Student: The target is a DUF2442 domain-containing protein from Bacteroidota.

Target sequence: MNTLERTLSIINVSFKDNSTMILDLSNKRSVYIPLNEFPVIAALTSEERGDFEIIDDEYLSFLEIDEIYSLKELIG

Starting minibinder: SRKEIVKKIKEILDDLKEIYKDDEEAQKTLEELKEIVELIKNEEILERILNNLEENEDKILVYVKHYVRKFERYYAKHGLFHSLKAFFQ

Here is the predicted structure of the unmutated complex.
Amino acid sequence: MNTLERTLSIINVSFKDNSTMILDLSNKRSVYIPLNEFPVIAALTSEERGDFEIIDDEYLSFLEIDEIYSLKELIG
Amino acid sequence: SRKEIVKKIKEILDDLKEIYKDDEEAQKTLEELKEIVELIKNEEILERILNNLEENEDKILVYVKHYVRKFERYYAKHGLFHSLKAFFQ
């Protein structure tokens, strides 16, 4: 079995300076993502961006957004 | 019509209940969404839910969870009637 294809999990999401989304991952690494890569997320207010939930350790869901974002979509 | 959209959503959810018959958390979540869609009056919102379920078959259960949790968060934040209003924005 190839454990390198193991499930990465989103441990936490945070936002810096209204410009960067930070994903803390289960492999102890953090990914810094420019918010302008996700215009719908960037359009949220800071309060709305804080209203998120992680589903099945892999999907990012915001209260004000109808779509969900997978970890793969977020980190490419 | 609203009734037709709700019926289509429930048919999808019932099919999923059979697929996930051995997953009790999935059963609960699927039944919760069936109850929630009966409360939604806005056809545009119902149609968006239906389209997302039809377009995302590979992660359809995740979308079901997304909508249930979204409704519950709106309900907790604003009460039942306000939750439906905010959910539609």
């Amino acid at each position: 079995m190839n454990t390198l294809e193991r499930t990465l999990s989103i441990i936490n999401v945070s936002f810096k300076d209204n410009s960067t989304m930070i994903l803390d991952l289960s492999n102890k690494r953090s990914v810094y993502i420019p918010l302008n890569e996700f215009p719908v997320i960037a359009a949220l207010t800071s309060e709305e961006r804080g209203d998120f939930e992680i589903i099945d350790d892999e999907y990012l869901s915001f209260l004000e957004i109808d779509e969900i974002y997978s970890l793969k979509e977020l980190i490419g | 019509s609203r009734k037709e959209i709700v019926k289509k959503i429930k048919e999808i959810l019932d099919d999923l209940k059979e697929i996930y018959k051995d997953d009790e958390e999935a059963q609960k979540t699927l039944e919760e969404l069936k109850e929630i869609v009966e409360l939604i009056k806005n056809e545009e919102i119902l149609e968006r839910i239906l389209n997302n379920l039809e377009e995302n078959e590979d992660k359809i259960l995740v979308y079901v969870k997304h909508y249930v949790r979204k409704f519950e968060r709106y309900y907790a934040k604003h009460g039942l009637f306000h939750s439906l209003k905010a959910f539609f924005q």

Tutor: All structures and binding outcomes here are predictions, with no affinity measurements behind them.

Student: The first round changes binder Lys65 to Phe. In helix 4, this lysine packs on target Ile55 and forms a salt bridge with Asp56. What happens?

Tutor: Computed binding goes down, and no reliable pose emerges. A phenyl ring cannot pair with aspartate, which probably matters.

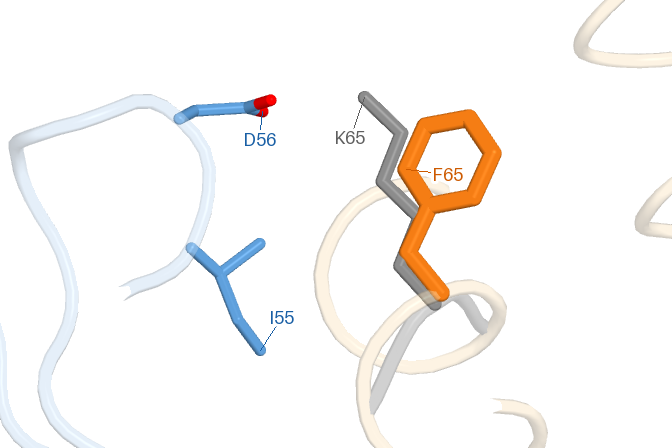
Lys65 to Phe near target Ile55 and Asp56, with the old side chain gray, the new one orange and target residues blue. Throughout, dashed lines are the polar contacts of just the one model drawn; a bond that most other predictions lack is treated as absent in the text.

Student: What about Tyr63 to Ala with Lys77 to Asn? The tyrosine lies against target Glu67 and Ile68, hydrogen-bonding to the latter's backbone; the lysine meets target Asp51 and Leu63.

Tutor: The pair lowers computed binding and leaves the pose uncertain. Losing either the ring or the charge could be responsible.

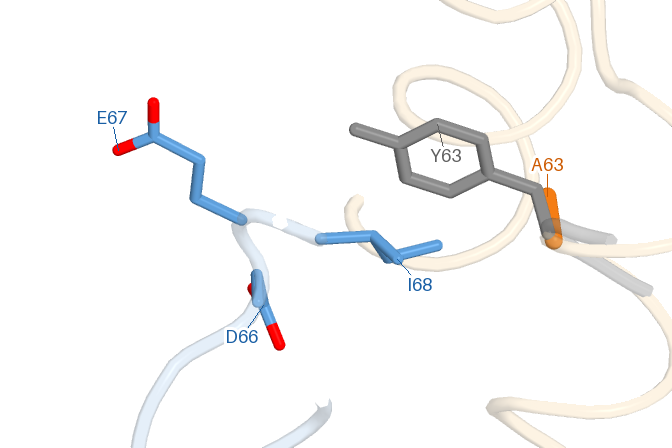
Tyr63 to Ala beside target Asp66, Glu67 and Ile68.

Student: Next come Lys70 to Phe and Arg73 to Gln. The lysine hydrogen-bonds to target Leu63's backbone; the arginine packs on that leucine and pairs with Asp51.

Tutor: Computed binding falls sharply, with no dependable pose. Removing two positive charges plausibly suits this acidic surface poorly.

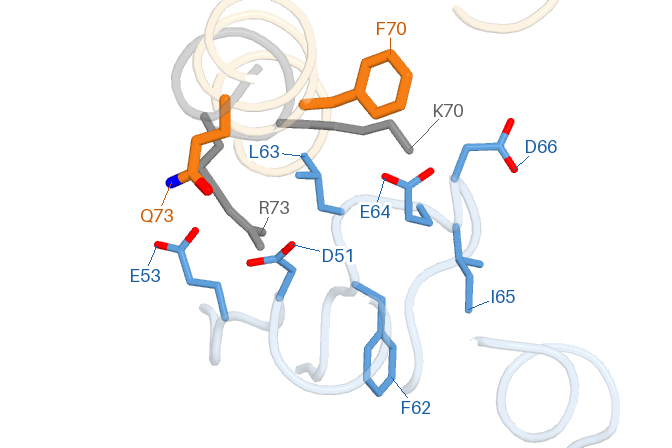
Lys70 to Phe and Arg73 to Gln near target Asp51, Glu53 and Leu63.

Student: And Val62 to Phe with Arg73 to Asn? The valine touches target Ile55, Tyr59 and Ile68.

Tutor: Computed binding goes far down, and the binder's placement is unclear. The ring may crowd that hydrophobic patch, but the arginine's charge disappears too.

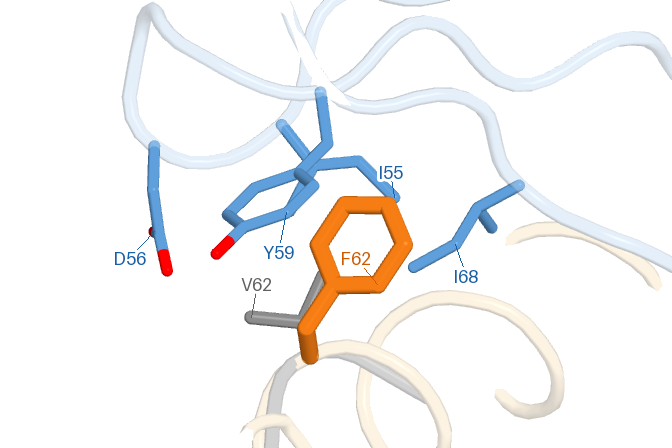
Val62 to Phe, overlaid on the earlier pose, among target Ile55, Tyr59 and Ile68.

Student: Suppose we change Arg69 to Glu and Arg73 to Met. Arg69 rests on target Ile55 and Glu53, forming a salt bridge with the glutamate.

Tutor: Computed binding goes down. Binder Glu69 keeps the packing but puts like charges together. Met73 lies along target Asp51, Phe52, Glu53 and Leu63 without a salt bridge. Binder Lys77 gains one with target Glu47, apparently too little compensation.

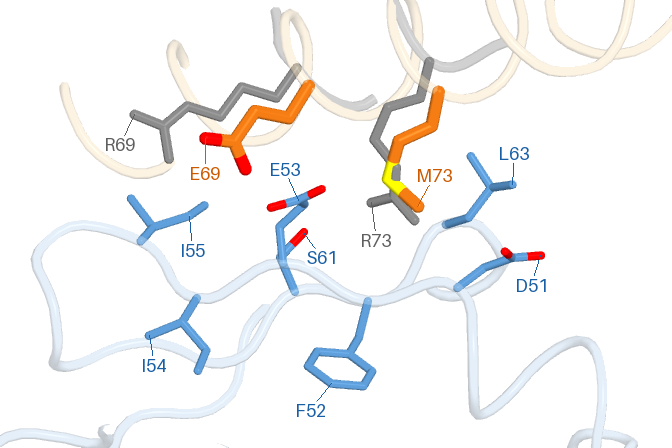
Arg69 to Glu and Arg73 to Met near target Asp51, Glu53 and Leu63.

Student: What of His66 to Glu? The histidine hydrogen-bonds to target Ser61 and Asp66's backbone, and packs on Asp66 and Ile68.

Tutor: That brings a large drop in computed binding and no trustworthy pose. Glutamate likely loses the ring's packing while repelling the target's aspartate.

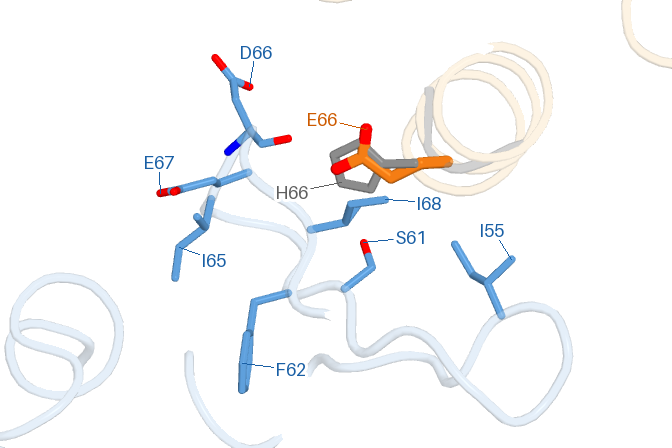
His66 to Glu among target Ser61, Asp66 and Ile68.

Student: Now Tyr63 to Asp, with Asn52 to Ala in helix 3, where the asparagine only grazes target Asp66?

Tutor: Computed binding plunges, again without a settled pose. I suspect the acid replacing a ring beside target Glu67, though neither replacement is isolated.

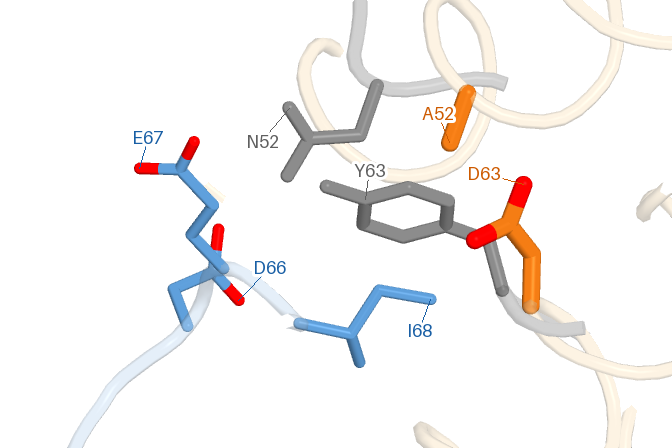
Asn52 to Ala and Tyr63 to Asp near target Asp66, Glu67 and Ile68.

Student: How about Lys59 to Arg with Val62 to Ala? The lysine, in a loop, rests on target Tyr59, which the valine also touches.

Tutor: Computed binding goes up greatly, making this the best design so far. Arg59 keeps that contact, adds target Ile68 and forms a salt bridge with target Glu73. Ala62 touches only the tyrosine, and binder Arg69 stops packing on target Glu53. Arginine's reach may help, as may the smaller alanine; the credit cannot be divided.

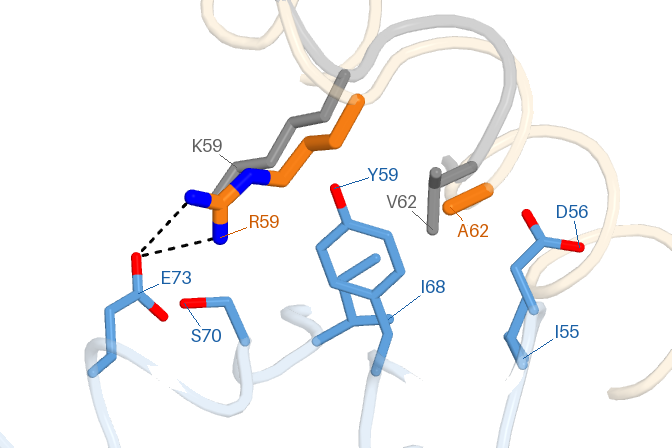
Lys59 to Arg and Val62 to Ala near target Tyr59, Ile68 and Glu73.

Student: On that design, Asn52 hydrogen-bonds to target Asp66. What does Asn52 to Lys do?

Tutor: Computed binding holds about steady, so asparagine stays. The lysine packs and pairs with target Glu67 instead, seemingly an even trade.

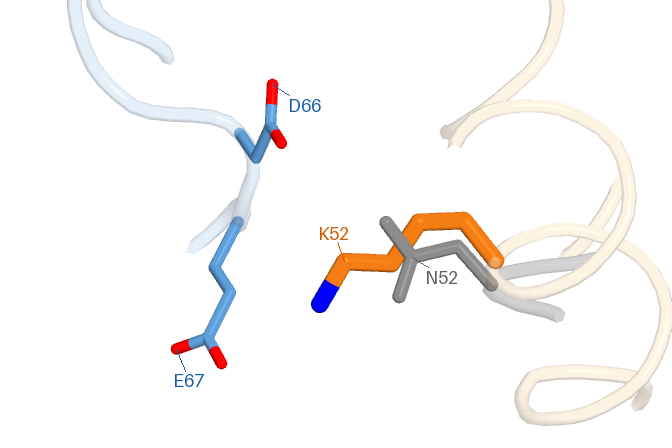
Asn52 to Lys beside target Asp66 and Glu67.

Student: Then Arg59 to Asn with Arg69 to Lys, where the arginines pair with target Glu73 and Glu53 respectively?

Tutor: Down goes computed binding. Asn59 touches only target Tyr59, while Lys69 packs on target Glu53 and Ile55. Both salt bridges vanish, a likely cause.

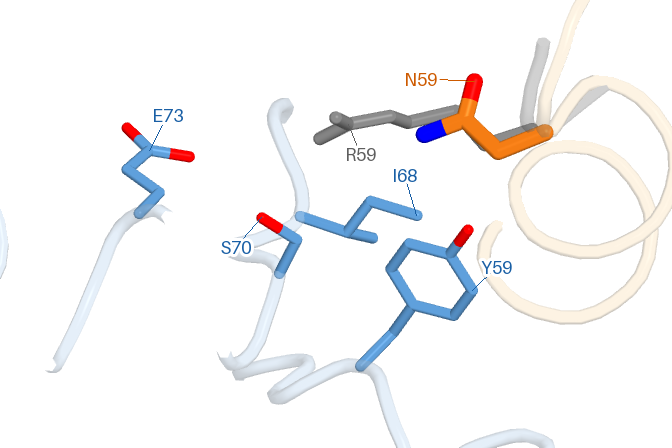
Arg59 to Asn near target Tyr59, Ile68 and Glu73.

Student: What about Ala62 to Gly and Lys77 to Ile? The alanine touches target Tyr59; the lysine pairs with target Asp51.

Tutor: Computed binding drops steeply. Gly62 just brushes target Ile55 and Ile68, and Ile77 scarcely reaches target Asp51 and Leu63. Binder Tyr74 also loses target Leu63 and Glu64. Glycine may loosen the helix, and isoleucine cannot form the salt bridge.

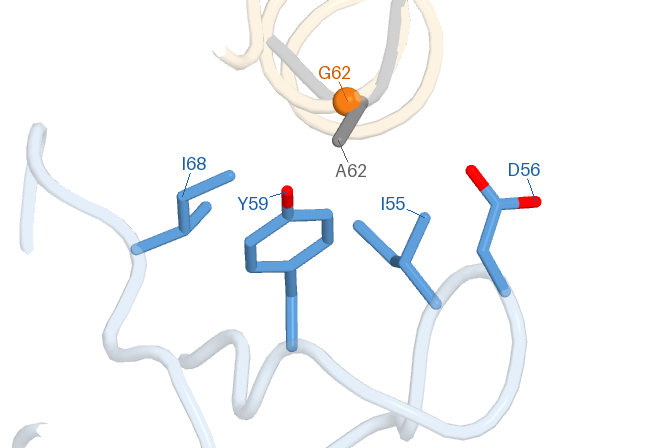
Ala62 to Gly among target Ile55, Tyr59 and Ile68.

Student: And Arg59 to Glu alone, at the residue touching target Tyr59, Ile68 and Glu73?

Tutor: The fall in computed binding is large. Only the tyrosine contact survives. As with asparagine, the salt bridge is gone, suggesting this position needs a long, positive side chain.

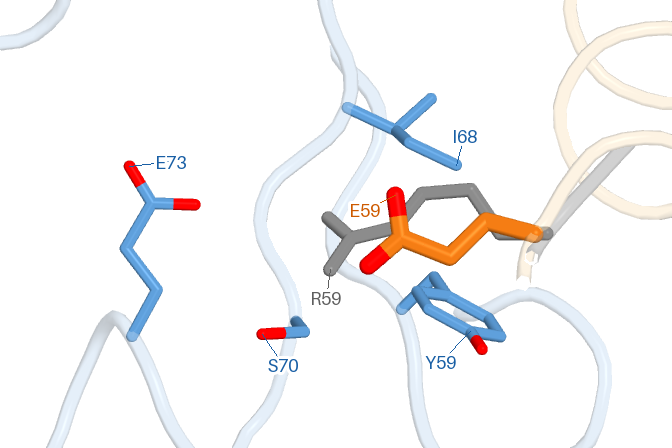
Arg59 to Glu near target Tyr59, Ile68 and Glu73.

Student: Next are Tyr67 to His and Lys77 to Ser. The tyrosine packs on target Asp66 and hydrogen-bonds to it; the lysine pairs with target Asp51.

Tutor: They take computed binding down. His67 hardly meets the aspartate, and Ser77 has no lasting contact. Both may be too short. Binder His66 also loses its hydrogen bond to target Ser61.

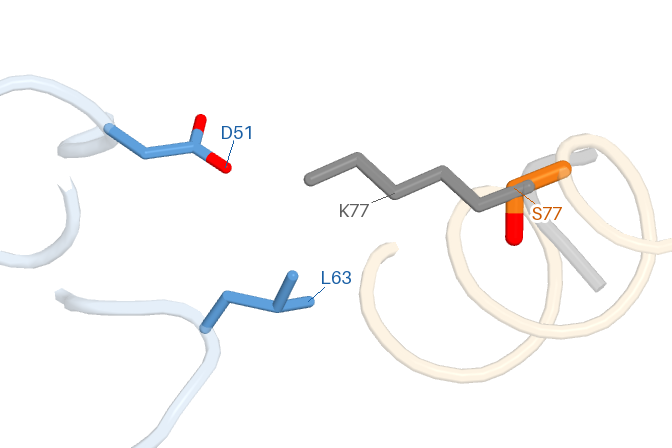
Lys77 to Ser near target Asp51 and Leu63.

Student: What about Tyr67 to Glu with Arg73 to Val? The arginine now pairs with both target Asp51 and Glu53, and packs on Leu63.

Tutor: Computed binding goes down substantially. Binder Glu67 sits near target Asp66, probably repelling it, and Val73 keeps only the leucine contact. Binder Tyr63 also loses its bond to target Ile68's backbone.

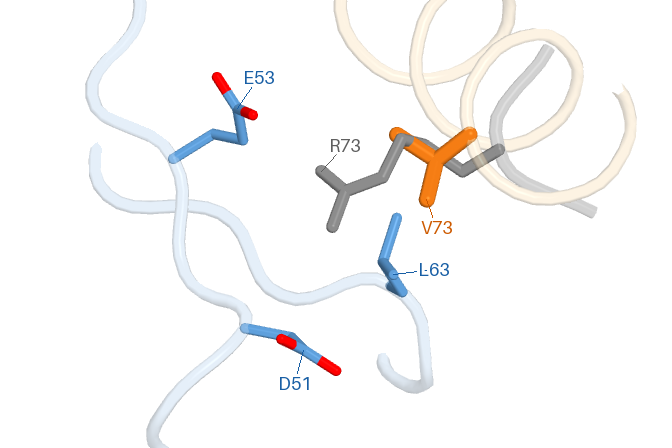
Arg73 to Val near target Asp51, Glu53 and Leu63.

Student: And Asn52 to Asp with Lys77 to Met, whose present partners are target Asp66 and Asp51 respectively?

Tutor: Computed binding sinks a long way. Neither new residue keeps a steady contact, and binder Tyr74 again loses its partners. Binder Arg69 and Lys70 gain salt bridges, but making the binder more negative probably outweighs them.

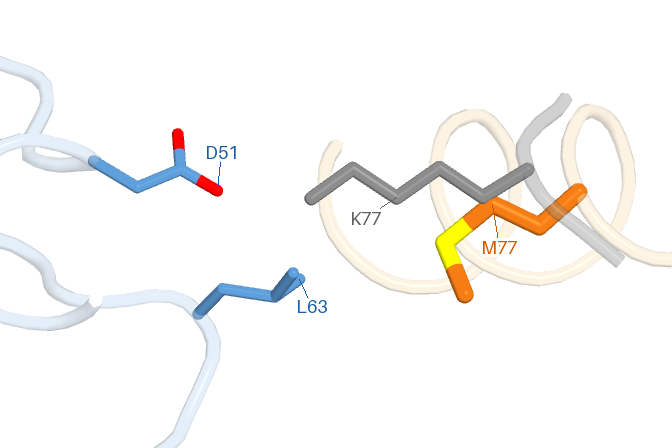
Lys77 to Met near target Asp51 and Leu63.

Student: What does Tyr67 to Trp do, where the tyrosine packs on and hydrogen-bonds to target Asp66?

Tutor: Computed binding goes up, and the replacement is kept. Tryptophan packs on the aspartate without the hydrogen bond. Binder Asn52 gains a bond to that aspartate's backbone, and binder His66 and Arg69 add packing on target Ser61 and Glu53, although binder Tyr74 loses its bond to target Glu64. The broader ring may seat its neighbors better.

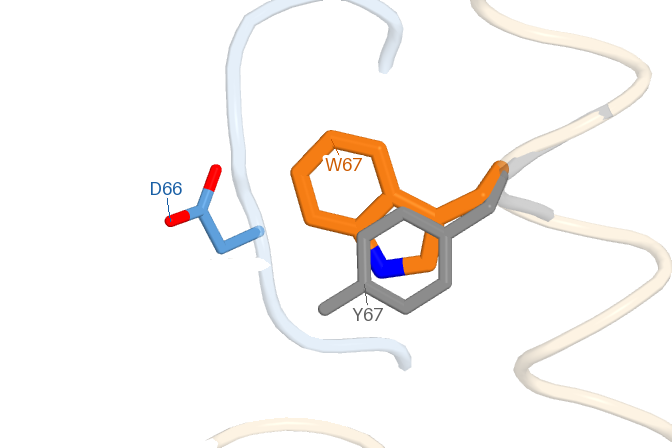
Tyr67 to Trp beside target Asp66.

Student: Which design is best overall?

Tutor: The one carrying Lys59 to Arg, Val62 to Ala and Tyr67 to Trp. Its computed binding is far above the start's, with a confidently predicted interface.

Final sequence: SRKEIVKKIKEILDDLKEIYKDDEEAQKTLEELKEIVELIKNEEILERILNNLEENEDRILAYVKHWVRKFERYYAKHGLFHSLKAFFQ

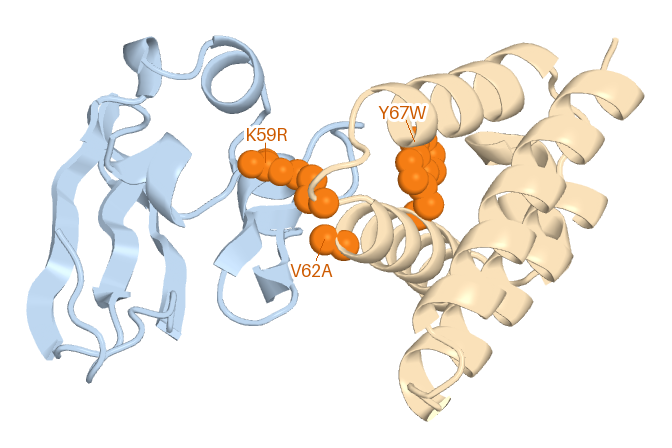
The final complex, with the target pale blue, the binder pale orange and the changed side chains as orange spheres.

Student: So what does this target want?

Tutor: The predictions favor long, positive side chains facing its acids: binder Arg59 at target Glu73, Lys65 at Asp56, and Arg73 and Lys77 at Asp51. Binder Arg69 and Lys70 lie against target Glu53 and Leu63 respectively.

They also favor rings along the target loop containing Asp66 and Ile68: binder His66 and Tyr63, which pack and hydrogen-bond to its backbone, and Trp67. At binder position 62, alanine appears to fit, while phenylalanine and glycine occur only in designs with weaker computed binding. Position 52 accepts asparagine or lysine.

Evidence is most direct for binder positions 59, 65, 66 and 67, each of which changes computed binding when replaced alone. The predictions argue against adding acids to this face, shrinking its rings or trading its salt bridges for hydrophobic side chains.